Student: Let me set out the two sequences first.
Target, molybdopterin synthase sulfur carrier subunit (Gammaproteobacteria): MITVLFFAKYRELLGTEQLQLEAESFSSVRDIAQHLSQQGSEWHSIFEQANTMVAVNQKMAKLDSPIQDGDELAFFPPVTGG
Starting binder, an antibody Fv with heavy chain (HC) and light chain (LC): VH: EVQLEQSGAELMKPGASVKISCKATGYTFTNNDSEWIKQRPGHSLEWIGEIDIEDGSAYYNEKVKGKVTFTADASSNTAYMQLSSLTSEDSAVYYCARNYDNTVYWGQGTTLTVSS VL: DIELTQSPATLSVTPGDSVSLSCRASQSVDFFLHWYQQKSHESPRLLIKYTDELDSGIPSRFSGSGSGTDFTLSINSVETEDFGVYFCQQGLELPYTFGGGTKLDIK

Folding the sequences together gives this model.
Amino acid sequence: MITVLFFAKYRELLGTEQLQLEAESFSSVRDIAQHLSQQGSEWHSIFEQANTMVAVNQKMAKLDSPIQDGDELAFFPPVTGG
Amino acid sequence: EVQLEQSGAELMKPGASVKISCKATGYTFTNNDSEWIKQRPGHSLEWIGEIDIEDGSAYYNEKVKGKVTFTADASSNTAYMQLSSLTSEDSAVYYCARNYDNTVYWGQGTTLTVSS
Amino acid sequence: DIELTQSPATLSVTPGDSVSLSCRASQSVDFFLHWYQQKSHESPRLLIKYTDELDSGIPSRFSGSGSGTDFTLSINSVETEDFGVYFCQQGLELPYTFGGGTKLDIK
């Protein structure tokens, strides 16, 4: 299983702070982002913007970053003045 | 050069309303969110909320419920914050801020003075 | 709301001294802790994001450390342009909150 966490306004927008995904269907952060973006308009809005940040196991990551079973992904907005 | 230009200082009476603007210039932003921050003299910073300039969606600090309304004009890349029913507690410097290129740009601040 | 407590409130130093500023959160903010500098009559300036990542253009004498609830901003060999107020801010959840600030004074 892969754990996906959401922070800040993404929690508010999606109404959830986490979800679980079957690891065998995904090999990279991009695969997960593409899958989640198709879940609805709120989900699409988060992942179609180039500025959404991602971390894997508490380290800053990129869309091409590989993922493995047991990984924890976090999606969050860029740092702002608030 | 990226710049956030805020509207000028305001001197207001209690009970009035005021609208502060924040215009972004310099080029295309990848983050559409405009943040609003309050700072009373000698005090810390307080996050008021944010608005997405393009779609108008907004998030407010619960502490400003009923006090603050955000609007935006996407064509001019300008965010607005309206404060209503002004009291002396609203006297502060108000900042707008936006992320660009993995850093944060701040407006110059707008001083609001509410006096009877 | 997540409360951030900064200490000390004021720190008086001579240029060339090294200092550490503390920020403690009322609950874990993971690594979503940012530091800002504000000089008199100026807008805040982002220094450090995500606990320990220097913002672009910030001198290497600044550094951040910590995790969870306890965070530190360190300045190695304070320069005259470093005097001002330093704020921490959590970005984990809404509403975003700031610490009360630490004033860095010359003496």
Where does the antibody sit on the target?

Tutor: It holds the target's C-terminal tail, Pro77 to Gly82, between HC and LC, and it also covers the neighbouring surface. That surface has two characters. One part is basic: HC Asp33 and HC Glu50 form salt bridges with target Lys9, and LC Glu93 forms one with target Arg11. The other is greasy: LC Phe31 and LC Phe32 lie against target Phe76, with target Phe7 and Ala55 close by. Binder residues are numbered straight along each chain. The structures are modelled, and changes in binding are judged by a structure prediction model's view of the interface, not by a lab experiment.

Student: LC Leu92 is in CDR-L3, against target Phe7. What does the mutation p.Leu92Asn in LC do?

Tutor: Computed binding goes up, so this mutant becomes the parent sequence. Leu92 packs against Phe7 and shares a backbone-to-backbone hydrogen bond with target Ala8. Asn92 instead hydrogen-bonds to target Arg11. A polar side chain plausibly suits this basic spot better than a greasy one, although HC Tyr59 loses its packing on target Lys9 and Glu12 in the same model.

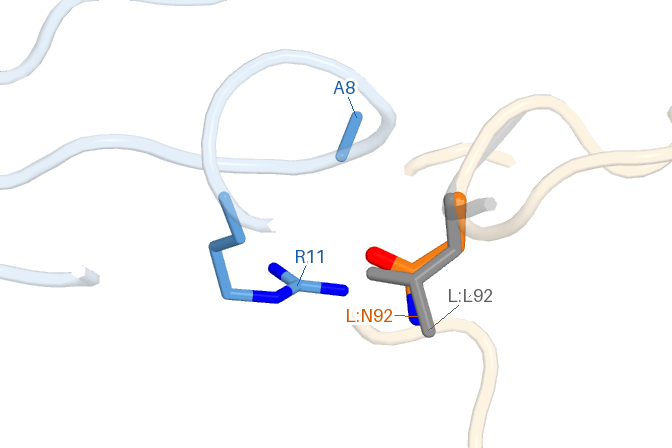
LC p.Leu92Asn, with the old side chain in gray, the new one in orange and target residues Ala8 and Arg11 in blue. These views use one predicted model apiece and draw its polar contacts as dashes; the discussion ignores those that don't recur across predictions.

Student: Now HC Thr30, in CDR-H1 beside target Ala50. What about p.Thr30Pro?

Tutor: This one is predicted to be neutral, and the parent sequence stays as it is. Thr30 packs on Ala50, and so does Pro30. With the local contact unchanged, a flat result is unsurprising.

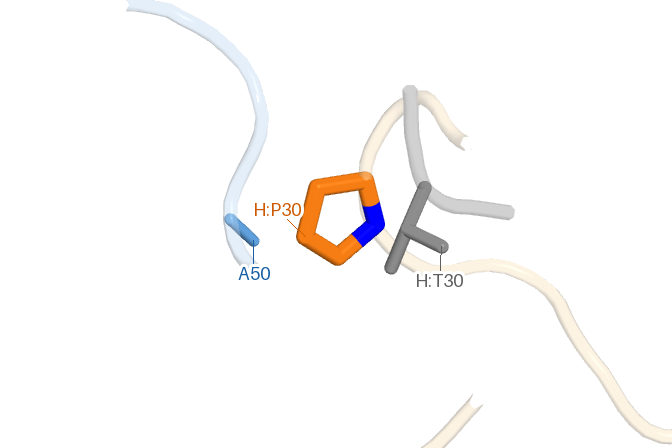
HC p.Thr30Pro beside target Ala50.

Student: Next door, HC Asn31 packs on target Gln49. Does p.Asn31Leu change anything?

Tutor: Hardly, by the model: binding is about as likely as before, and the mutation is not kept. Leu31 has no lasting contact with the target, so the packing on Gln49 is gone. Since losing it costs nothing visible, that contact probably contributes little.

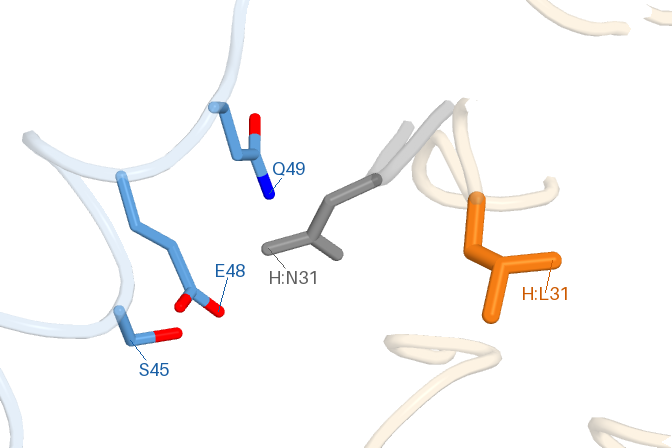
HC p.Asn31Leu near target Ser45, Glu48 and Gln49.

Student: LC Gly91 is in CDR-L3, just before Asn92, and makes only a glancing contact with target Ala8. What if it gains a side chain, p.Gly91Asn?

Tutor: The mutant is less likely to bind, by the model, and the parent sequence stands. The Asn91 side chain does gain a hydrogen bond to the backbone of target Pro78. In the same model, however, LC Asn92 loses its hydrogen bond to Arg11. The new bond apparently doesn't make up for the disturbance next door.

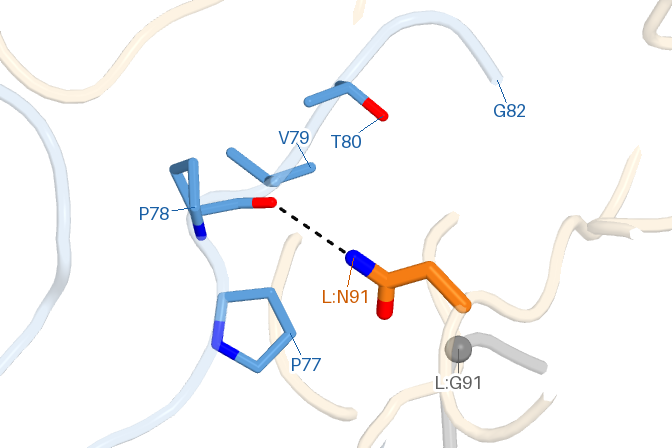
LC p.Gly91Asn near target Pro77, Pro78, Val79, Thr80 and Gly82.

Student: Back in CDR-H1, consider a double mutant in HC, p.Asn31Asp with p.Asn32Asp. Asn31 packs on target Gln49, and Asn32 hydrogen-bonds to target Asn51.

Tutor: No real change is predicted, so neither mutation is carried forward. Asp31 has no stable contact, and Asp32 merely grazes Gln49 in place of the bond to Asn51. Both original contacts disappear without a visible penalty, which again suggests that this edge of the interface carries little weight.

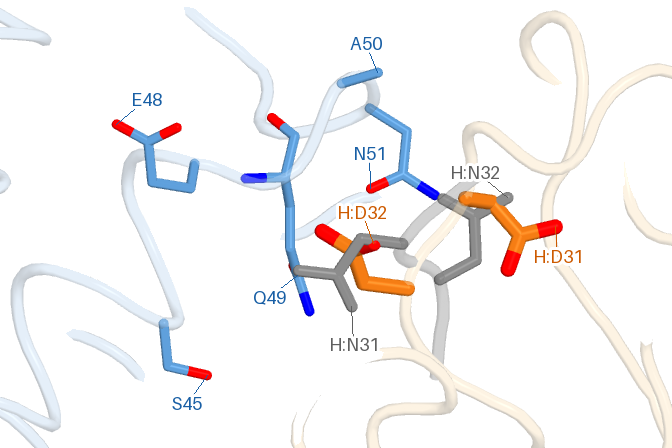
HC p.Asn31Asp and p.Asn32Asp near target Ser45, Glu48, Gln49, Ala50 and Asn51.

Student: LC Asp30 is in CDR-L1, at the margin of target Phe7. What does p.Asp30Leu do?

Tutor: The modelled interaction gets much stronger, and this mutant is the new parent sequence. Asp30 has only a slight contact with Phe7, whereas Leu30 packs firmly against it. A likely reason is polarity: a charged side chain gains little beside an aromatic ring, while a greasy one fits well. HC Tyr59 also regains its packing on target Lys9 and Glu12.

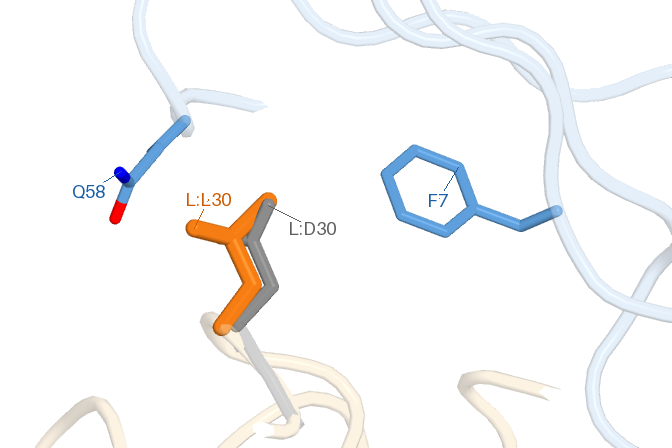
LC p.Asp30Leu beside target Phe7 and Gln58.

Student: Take another HC pair, p.Phe29Tyr with p.Thr30Asp. Phe29 has no steady contact, and Thr30 bonds to target Asn51 through its backbone.

Tutor: The pair is expected to leave affinity about where it is, and the parent sequence is unchanged. Tyr29 still has no steady partner, and Asp30 keeps the hydrogen bond to Asn51. That bond comes from the binder's backbone, so changing the side chain need not disturb it.

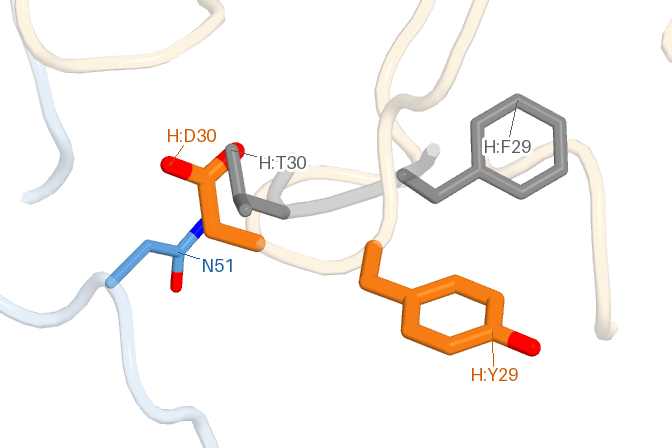
HC p.Phe29Tyr and p.Thr30Asp near target Asn51.

Student: What about p.Tyr59Phe together with p.Asn99Arg in HC? Tyr59, in CDR-H2, packs on target Lys9 and Glu12. Asn99, in CDR-H3, packs on target Pro78 and hydrogen-bonds to the backbone of target Val79.

Tutor: Together they are predicted to be strongly deleterious, so the parent sequence is kept. Phe59 holds Lys9 and Glu12 and adds Leu13. Arg99 still packs on Pro78 but loses the bond to Val79, and several contacts around target Gly81 and Gly82 rearrange. The contacts point towards the larger, charged Arg99 as the problem, but the two mutations aren't separated, so that remains a suspicion.

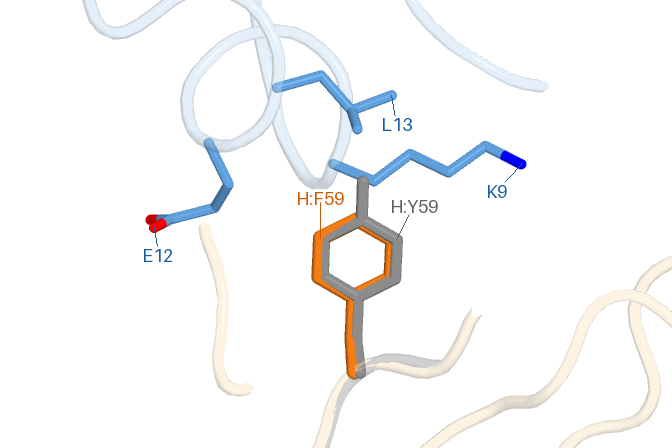
HC p.Tyr59Phe beside target Lys9, Glu12 and Leu13.

Student: LC Phe32 packs on target Phe7 and Phe76 from CDR-L1. Does p.Phe32Leu matter?

Tutor: By the model, it makes no clear difference, and Phe32 stays. Leu32 packs on the same two residues. Either side chain is hydrophobic, which seems to be enough here.

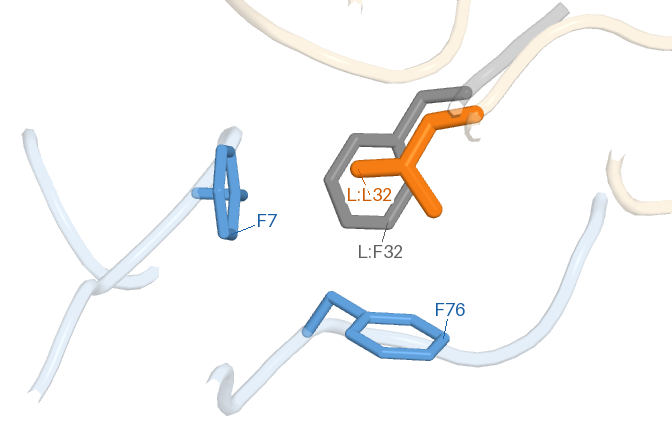
LC p.Phe32Leu beside target Phe7 and Phe76.

Student: Now two LC positions that have already changed: p.Leu30Tyr with p.Asn92Ala. Leu30 packs on target Phe7. Asn92 touches Phe7, bonds to Arg11 and shares the backbone bond with Ala8.

Tutor: The pair is predicted to be beneficial, and it becomes the parent sequence. Tyr30 reaches further than Leu30, packing on target Leu5, Phe7, Gln58 and Glu72 and hydrogen-bonding to Glu72. Ala92 keeps only the backbone bond to Ala8. The added contacts all belong to Tyr30, whose ring and hydroxyl suit a patch that is part greasy, part polar. Still, the mutations arrive together, so neither can claim the gain.

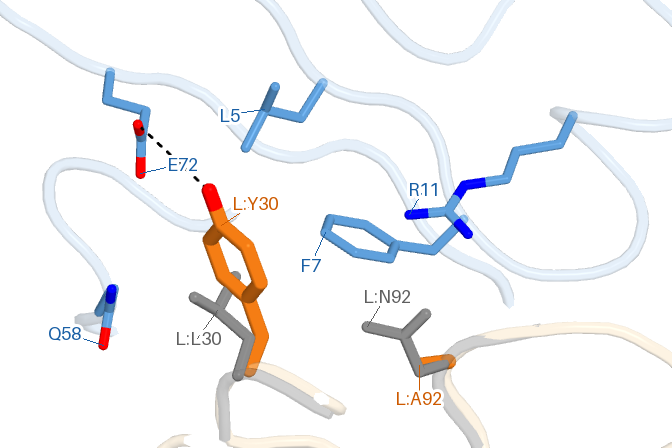
LC p.Leu30Tyr and p.Asn92Ala near target Leu5, Phe7, Arg11, Gln58 and Glu72.

Student: If LC Ala92 is so small, could a large ring use the space? Try p.Ala92Phe.

Tutor: Computed binding goes down sharply, and Ala92 remains. Phe92 does pack on target Phe7 and Arg11, and the backbone bond to Ala8 survives. But LC Tyr30 loses both its packing on Glu72 and its hydrogen bond to it. The bulky ring probably crowds its surroundings, so more contact at this position doesn't mean a better interface.

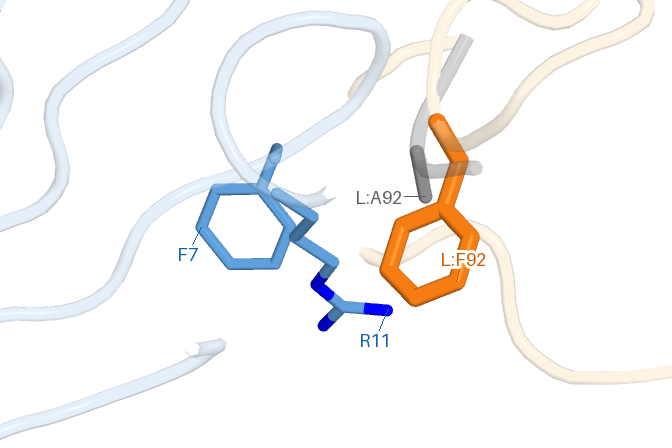
LC p.Ala92Phe beside target Phe7 and Arg11.

Student: LC Glu93 makes the salt bridge with target Arg11. What happens when p.Glu93Gln removes the charge?

Tutor: Little changes: the mutant is about as likely to bind, by the model, and the parent sequence keeps Glu93. Gln93 replaces the salt bridge with a hydrogen bond to Arg11. A polar partner seems to suffice for Arg11, with or without the charge.

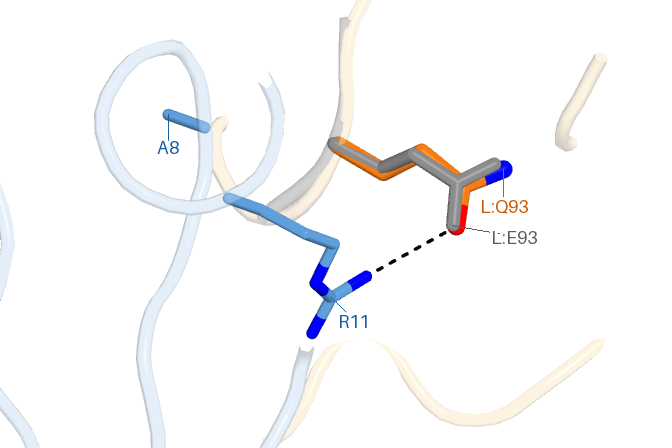
LC p.Glu93Gln near target Ala8 and Arg11.

Student: Next, one mutation in each chain: HC p.Tyr59Val and LC p.Tyr30Trp. Tyr59 packs on target Lys9 and Glu12, and Tyr30 covers Leu5, Phe7, Gln58 and Glu72.

Tutor: The combination is expected to reduce affinity, and it isn't carried forward. Val59 is too small to keep any steady contact. Trp30 packs on the same four residues as Tyr30 but lacks the hydrogen bond to Glu72. Either loss could matter, and the result doesn't say which one does.

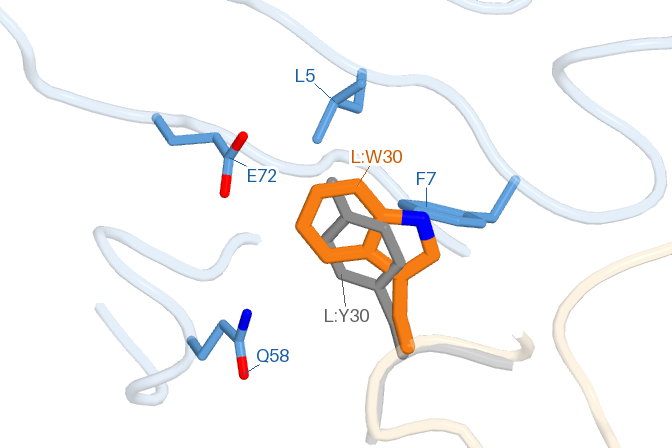
LC p.Tyr30Trp near target Leu5, Phe7, Gln58 and Glu72.

Student: And HC p.Asn31His with p.Val104Lys? Asn31 now only brushes target Asn51 and Pro78, while Val104, in CDR-H3, packs on target Val79 and Thr80.

Tutor: The modelled interaction gets weaker, so the parent sequence holds. His31 has no steady contact. Lys104 swaps the packing for a hydrogen bond to Thr80, and HC Glu35, Trp47 and Trp106 lose contacts with the tail. Position 31 tolerates other changes, so suspicion falls on putting a charged chain where a greasy one sits, though p.Val104Lys isn't tested alone.

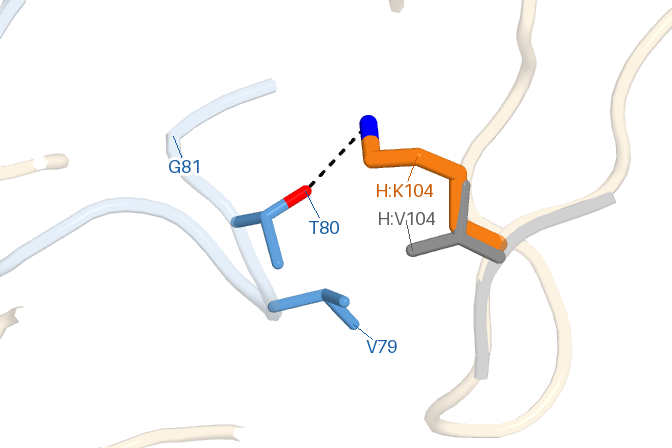
HC p.Val104Lys near target Val79, Thr80 and Gly81.

Student: What about p.Glu35Asp with p.Asn102Asp in HC? Glu35 packs on target Thr80, and Asn102 has a faint contact with target Met53.

Tutor: This pair is predicted to be neutral, and neither mutation is adopted. Asp35 hydrogen-bonds to Thr80 instead of packing on it, and Asp102 touches Met53 as faintly as before. Position 35 keeps both its acidic character and its partner, which fits the flat result.

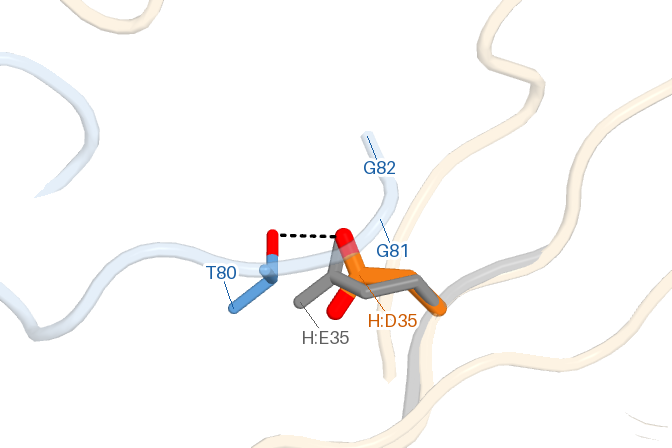
HC p.Glu35Asp near target Thr80, Gly81 and Gly82.

Student: So which design comes out best overall?

Tutor: It is the parent sequence carrying LC Tyr30 and LC Ala92, the only two differences from the start. By the model, it is far more likely to bind than the starting design.
Best design, HC and LC: VH: EVQLEQSGAELMKPGASVKISCKATGYTFTNNDSEWIKQRPGHSLEWIGEIDIEDGSAYYNEKVKGKVTFTADASSNTAYMQLSSLTSEDSAVYYCARNYDNTVYWGQGTTLTVSS VL: DIELTQSPATLSVTPGDSVSLSCRASQSVYFFLHWYQQKSHESPRLLIKYTDELDSGIPSRFSGSGSGTDFTLSINSVETEDFGVYFCQQGAELPYTFGGGTKLDIK

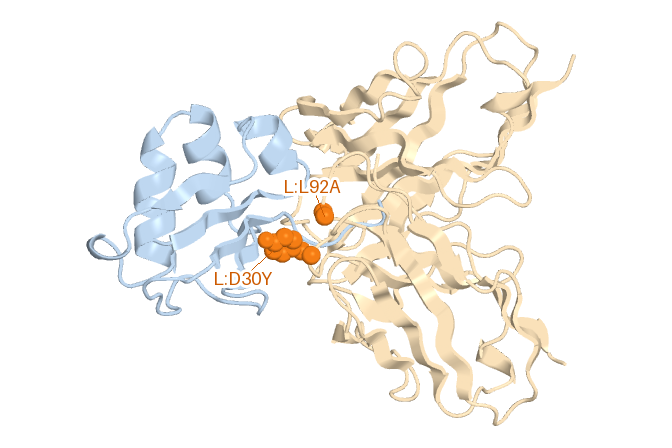
The whole modelled complex, target in pale blue and binder in pale orange, with the side chains that differ from the start as orange spheres.

Student: What does this target want from a binder, then?

Tutor: The clearest lesson is at LC position 30, facing Phe7. The predictions favor a greasy side chain over Asp, and probably a Tyr that also reaches Glu72. At LC 92 they favor something small, Asn or Ala, and disfavor Phe; which of the two small ones is better stays open. LC 91 is best left as Gly. LC 32 needs a hydrophobic side chain, Phe or Leu, and LC 93 a polar partner for Arg11, Glu or Gln.

Around the tail, the predictions lean towards keeping Val at HC 104 and Asn at HC 99, and avoiding Lys or Arg there, though both warnings come from double mutants. Tyr at HC 59 is also a sensible choice, with the same doubt. HC 35 accepts Glu or Asp. HC Asp33 and HC Glu50 pair with Lys9 throughout, so keeping them is prudent, though neither is tested. HC 29 to 32 tolerate change, which makes them a poor place to look for large gains.